User: Which surface of the target does this 69-residue minibinder cover? The target is an RNA polymerase sigma-70 region 2 domain-containing protein from Segetibacter aerophilus.

Target sequence: MTKSKIMRSSVEEDLLKVLLNNPSDGITELYDVYASVIYGSILKTVNDTDKASDILLEVFKEFIARVKAAQIGEETIFFCLYKIAQRIK

Starting binder: MSEYMKKLLENAPKMSVEEAARKFEEFIKSKKGVLTDEDITDILAALIKLRKIFGPEFEEYLKKLRKAQ

This is the structural model for those sequences.
Amino acid sequence: MTKSKIMRSSVEEDLLKVLLNNPSDGITELYDVYASVIYGSILKTVNDTDKASDILLEVFKEFIARVKAAQIGEETIFFCLYKIAQRIK
Amino acid sequence: MSEYMKKLLENAPKMSVEEAARKFEEFIKSKKGVLTDEDITDILAALIKLRKIFGPEFEEYLKKLRKAQ
């Protein structure tokens, strides 16, 4: 079976729905799935754990705000988070 | 940040991961499903700090608490 990564998966769409309908569960799951990989990416750039943590907080805050405003487009959740992280640093 | 969450984060290094997860979940439950933007910020800040203190076990215990409900 061939997998496509052009657009968000149904699993990712379900997570976005949980973020809107049950924010505490959604935020926790979003963090659990993506925090480590995004933090690692940030840390490689800034090489400062406290600074990387501050940026990680801002990345997730901005992403959640965009989801609530329906402003995240069609990209994968990872790519959205990564792009926000690139902008903030 | 709420005073509850400030106290939790100040005391967390002296807690077990189980106690920290229970207190975090108590904060969530006190909101009764309604989260302000300030609550979202507090939750994220706490997740980041508690993950630093306890490692990935924090999320594992949190999942256990939510599953038991």

Reply: It covers a helical face where the target's Ile27, Tyr31, Leu56, Leu57, Phe60 and Ile64 form a hydrophobic patch edged by charges. The binder lays helix 3 across that patch, while helix 4 reaches the target's Asp25 and Asp32. All structures and outcomes here are computed, not measured in experiments.

User: What does D37Y/L44F do to the starting design?

Reply: This variant is expected to be a much weaker binder. Originally, binder Asp37 forms a salt bridge with target Lys68, and binder Leu44 nestles among the target's Ile27, Leu57, Phe60, Lys61 and Ile64. The variant cannot be placed reliably on the target. Losing the charge pair or crowding the patch could each be responsible.

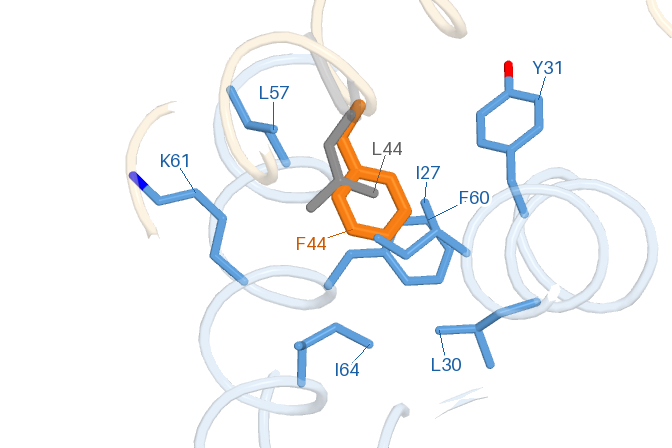
L44F near target Ile27, Tyr31, Leu57 and Phe60, with the old side chain gray, the new one orange and target residues blue. Only one of the repeated predictions is pictured each time, with dashes for its possible hydrogen bonds; the text goes by what most predictions agree on, which may be fewer bonds.

User: What about I40K/K52L?

Reply: A much weaker binder is expected, again with no dependable arrangement of the complex. The mutations put a charge where binder Ile40 meets target Ile27 and Ile64, and remove the amine that binder Lys52 offers target Asp50 and Ser53. Either mismatch might explain the drop.

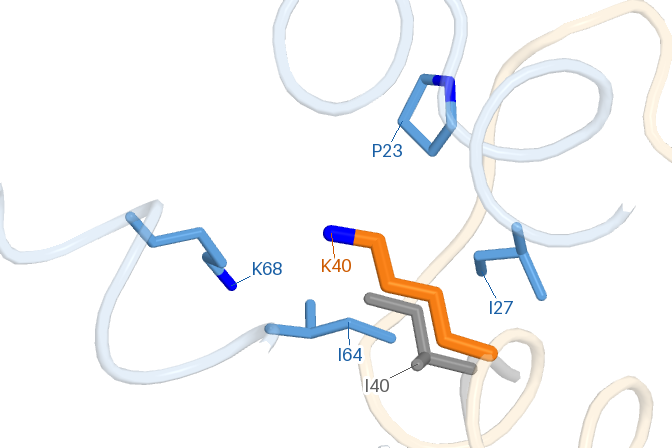
I40K beside target Pro23, Ile27, Ile64 and Lys68.

User: And L35V/A45D?

Reply: It is expected to be a weaker binder than the start. In the binder's loop, Val35 keeps leucine's contacts with target Pro23 and Ser24. On helix 3, Asp45 only grazes target Leu57, as alanine does. A carboxylate beside that hydrophobic residue may be costly, though its effect is not isolated.

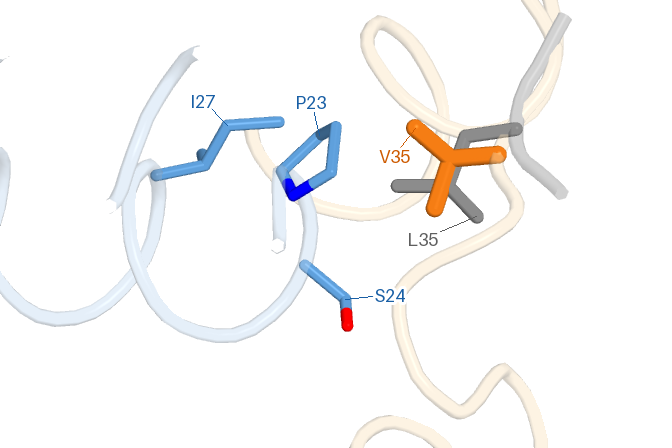
L35V beside target Pro23, Ser24 and Ile27.

User: How does R66L fare?

Reply: The expectation is a weaker binder. Leucine on helix 4 still rests against target Thr28, but loses arginine's hydrogen bond to it and the salt bridge to target Asp25. This edge seems to prefer a polar partner.

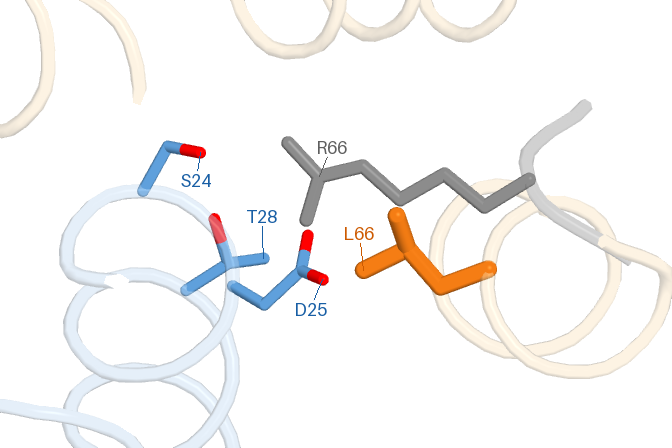
R66L near target Ser24, Asp25 and Thr28.

User: What happens with I40V?

Reply: This is also expected to be a weaker binder, so the start remains the running best. Binder Val40 touches target Ile27 and Ile64 just as isoleucine does, but with one carbon fewer it may fill the space less well.

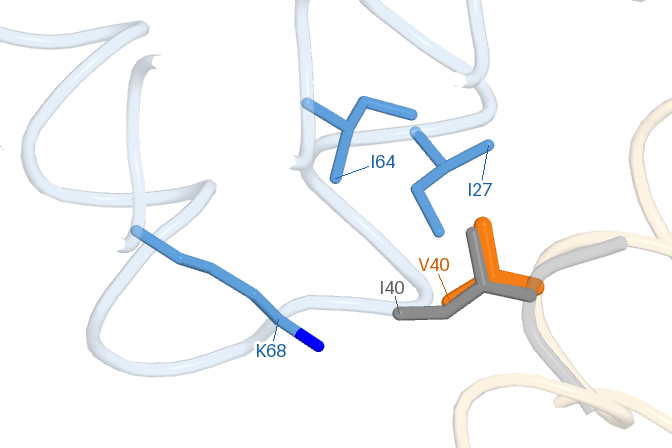
I40V next to target Ile27, Ile64 and Lys68.

User: And A46G?

Reply: A46G is expected to be a stronger binder and becomes the running best. Neither residue at this helix 3 position makes lasting contact with the target. Nearby, binder Ile43 gains contact with target Ser24 and Ile27, and binder Thr41 trades packing for a hydrogen bond to target Lys61. The salt bridge to target Lys68 and the hydrogen bond to target Ser53 disappear. Perhaps the helix settles differently.

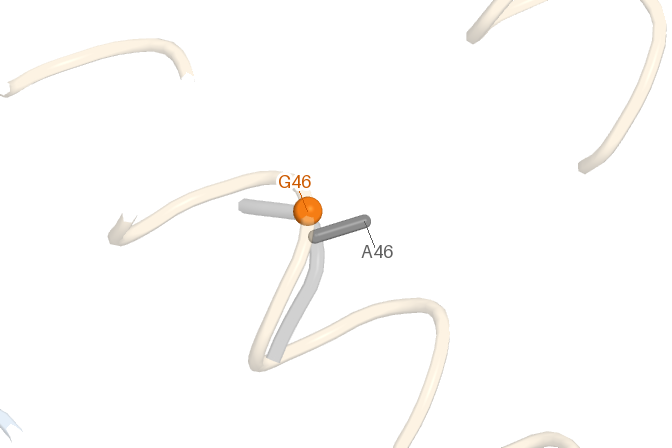
A46G, with no target residue close enough to draw.

User: With Gly46 carried forward, what does K52P/R66N do?

Reply: It is expected to give a weaker binder. Neither new residue holds on to the target, so binder position 52 loses its salt bridge to target Asp50 and position 66 its contact with target Thr28. Proline may also distort helix 3. A new bridge from binder Lys49 to target Asp54 apparently cannot compensate.

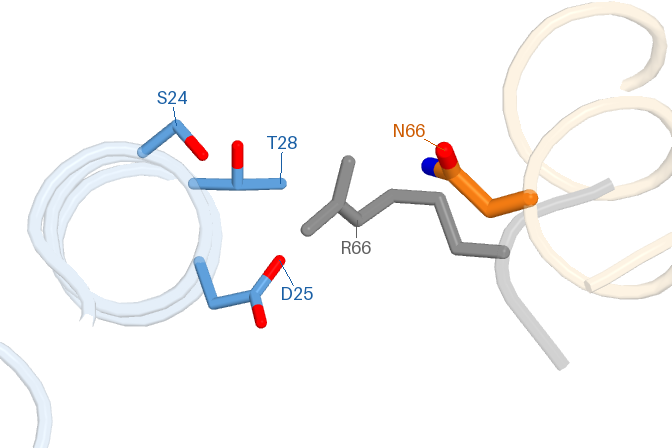
R66N near target Ser24, Asp25 and Thr28.

User: What about V17P?

Reply: Predicted binding is about the same as for the running best. This helix 2 position does not engage the target as either valine or proline.

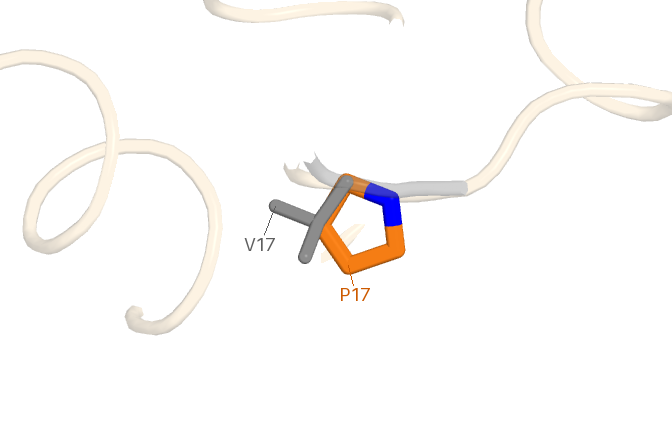
V17P, with no target residue within drawing range.

User: How does I40V/R66M compare?

Reply: It is expected to be a comparable binder. Binder Val40 keeps target Ile27 but loses Ile64, while binder Met66 lies against target Asp25 as well as Thr28. Methionine might offset the smaller valine, but the background now includes Gly46, so the difference from I40V alone has no certain cause.

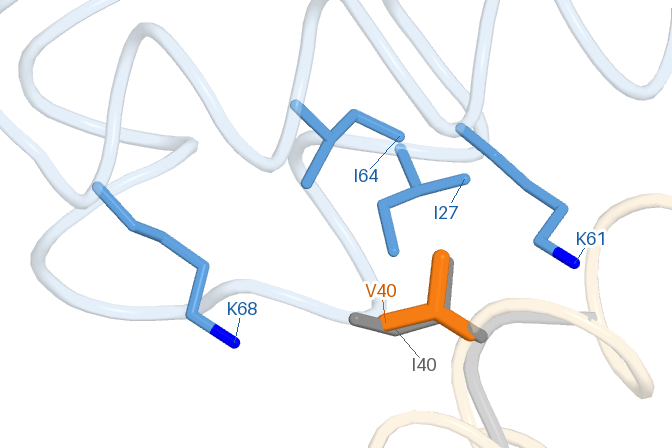
I40V among target Ile27, Lys61, Ile64 and Lys68.

User: And T36S/L65I?

Reply: No real change in binding is expected. Both mutations are conservative, one in the binder's loop and one in helix 4, and neither position has a persistent target contact before or after.

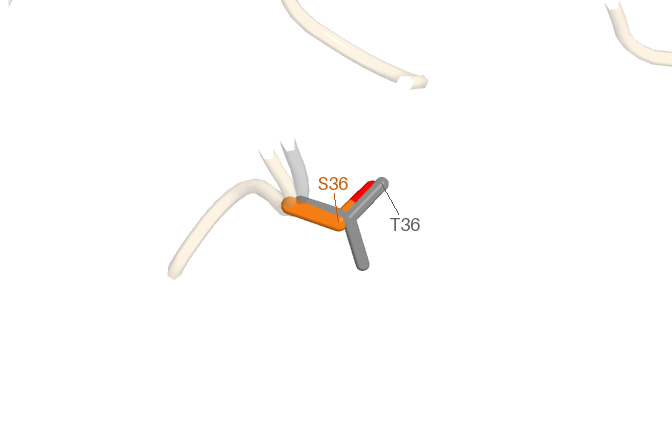
T36S, with no target residue near enough to show.

User: What does K52R do?

Reply: The variant is expected to bind about as well as the running best. Arginine preserves the salt bridge to target Asp50 and adds a hydrogen bond to target Ser53, while binder Leu35 loses touch with target Ser24. Either positive side chain seems to serve.

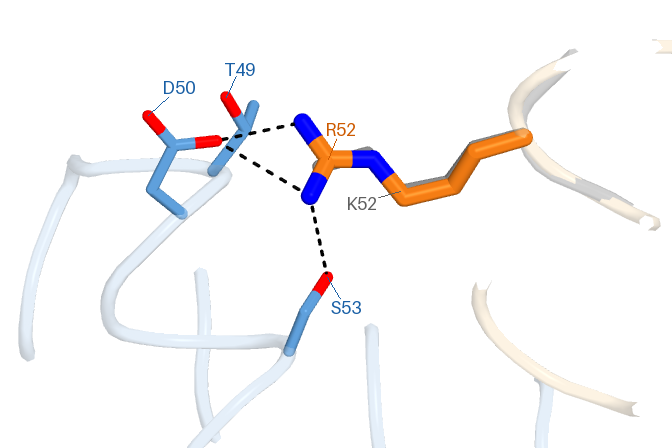
K52R beside target Thr49, Asp50 and Ser53.

User: What about I48F?

Reply: It is expected to be a much weaker binder. On helix 3, phenylalanine meets the same target residues as isoleucine: Tyr31, Leu56 and Leu57. The contacts alone do not explain the drop, but a rigid ring may be too bulky for this spot.

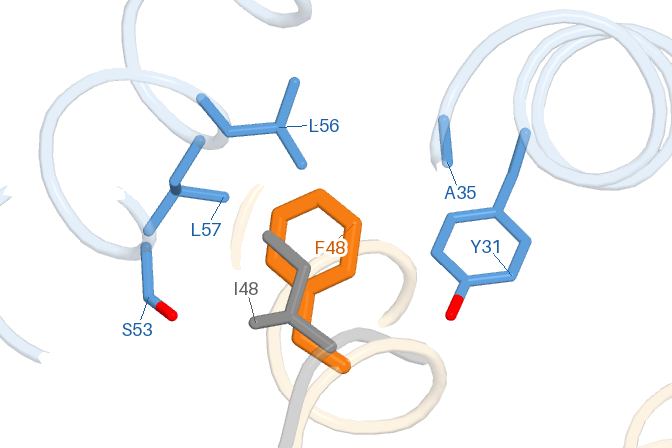
I48F among target Tyr31, Ser53, Leu56 and Leu57.

User: And R66Y?

Reply: A weaker binder is expected. Tyrosine leans on target Thr28, as arginine does in the running best, so no contact is visibly lost. Removing a positive charge near target Asp25 is a possible cause, although uncharged methionine is tolerated alongside I40V.

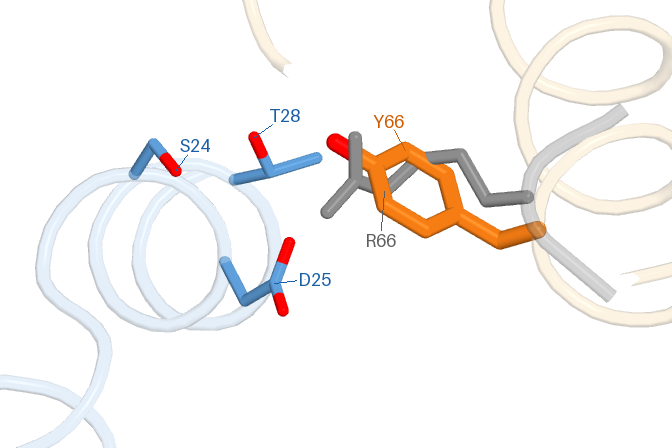
R66Y near target Ser24, Asp25 and Thr28.

User: How does L35K fare?

Reply: Expected binding stays roughly level. Lysine gives up leucine's contacts with target Pro23 and Ser24, but the neighboring binder Val34 takes them over, suggesting that the loop can adjust.

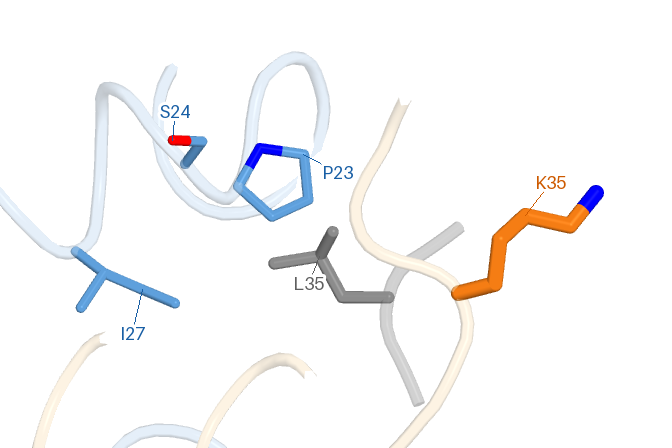
L35K beside target Pro23, Ser24 and Ile27.

User: What happens with T41S/R51W?

Reply: This pair is expected to make a similar binder. Binder Ser41 touches target Lys61 without threonine's hydrogen bond, and binder Trp51 rests on target Tyr31, which arginine only brushes. The bridge to target Lys68 returns, while binder Ile43 and Arg66 lose their packing. Gains and losses may cancel.

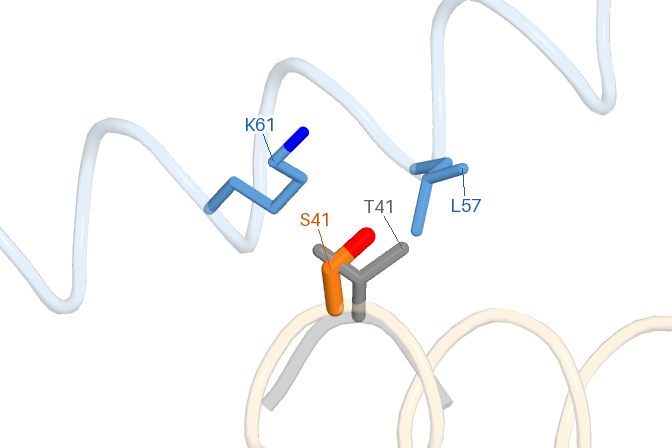
T41S next to target Leu57 and Lys61.

User: And L44V?

Reply: Little difference in binding is predicted. Binder Val44 retains target Leu57 and Phe60 but no longer reaches Ile27 or Lys61. Binder Thr41 and Ala45 now pack against target Lys61 and Leu57 respectively, which may make up for the shorter side chain.

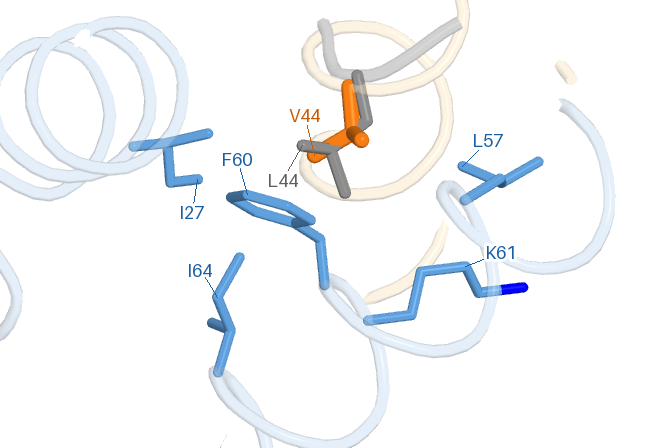
L44V among target Ile27, Leu57, Phe60, Lys61 and Ile64.

User: What does L35F do?

Reply: The result is expected to be a much weaker binder. Phenylalanine keeps target Pro23, but both it and binder Ile43 lose target Ser24, and the hydrogen bond to target Lys61 goes. Other contacts form, so the size of the drop is hard to explain; the ring may disturb how the binder sits.

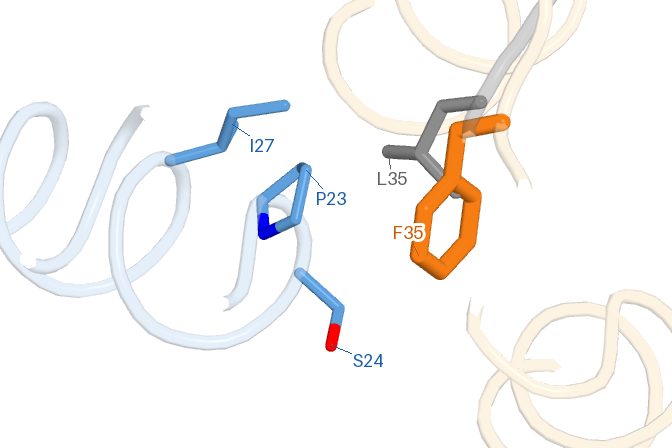
L35F beside target Pro23, Ser24 and Ile27.

User: What about E19S?

Reply: It is expected to be an equivalent binder, leaving A46G alone as the running best. Neither side chain on helix 2 has a stable target partner, and binder Leu35 slips off target Ser24 at no evident cost.

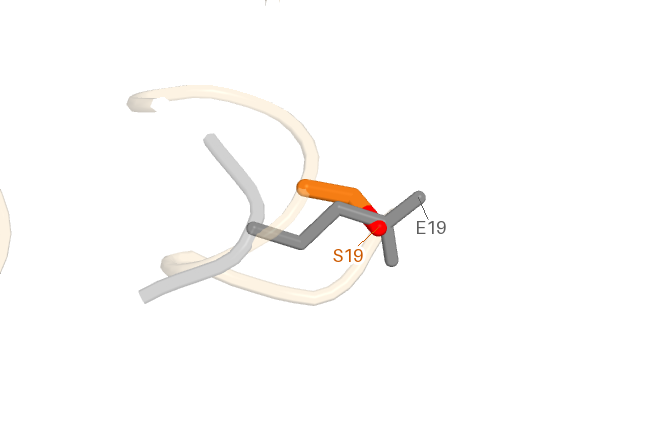
E19S, with no target residue close enough to appear.

User: And I28L/A45V?

Reply: This variant is expected to be a stronger binder and becomes the running best. On helix 2, Leu28 only skims target Ser24 and Thr28, like isoleucine. Binder Val45 now packs against target Leu57, which alanine hardly reaches, though binder Thr41 loses its hydrogen bond to target Lys61. Better hydrophobic coverage is a plausible reason, but neither mutation is tested alone.

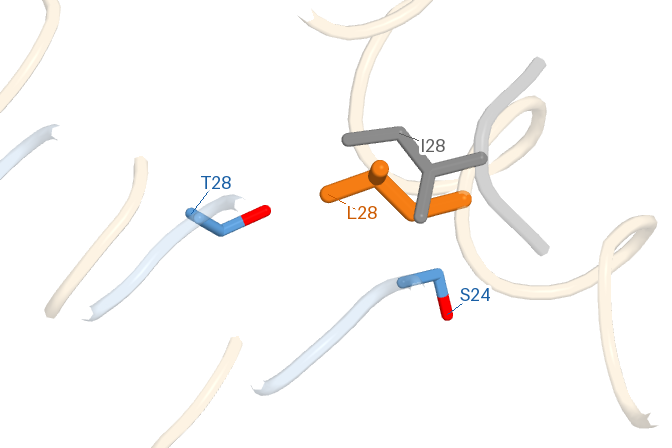
I28L near target Ser24 and Thr28.

User: Which design is best overall, and what does this target want from a binder?

Reply: The best carries I28L/A45V/A46G. It is expected to be a much stronger binder than the start, and its interface is predicted with confidence.

Final binder: MSEYMKKLLENAPKMSVEEAARKFEEFLKSKKGVLTDEDITDILVGLIKLRKIFGPEFEEYLKKLRKAQ

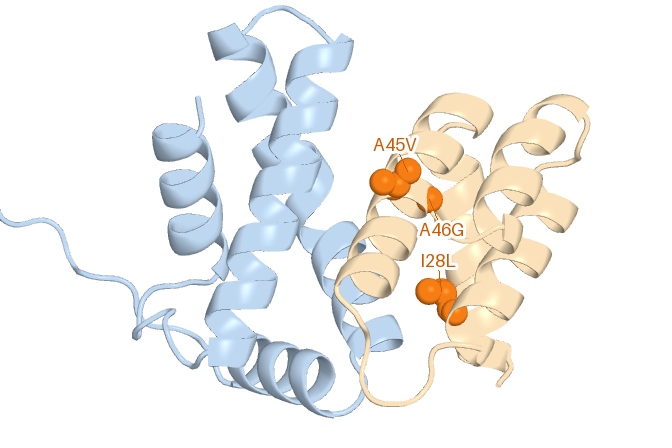
The final complex, with the target pale blue, the binder pale orange and the side chains that differ from the start as orange spheres.

The predictions favor an aliphatic face on binder helix 3, where Ile40, Ile43, Leu44, Val45, Leu47 and Ile48 cover the target's patch around Ile27, Tyr31 and Leu57. Valine is tolerated at binder position 44, while isoleucine is the safer choice at 40. Binder Gly46 helps without a direct contact, and Leu28 and Val45 are favored as a pair.

At the rim, the predictions favor positive side chains: lysine or arginine at binder position 52 facing target Asp50, and arginine at 66 facing target Asp25. Binder Lys63 also pairs with target Asp32, though no variant tests it.

They disfavor phenylalanine at binder positions 35 and 48, and leucine or tyrosine at 66. Phenylalanine at 44, charges at 40 or 45, and leucine or proline at 52 also look risky, although that evidence comes only from paired mutations.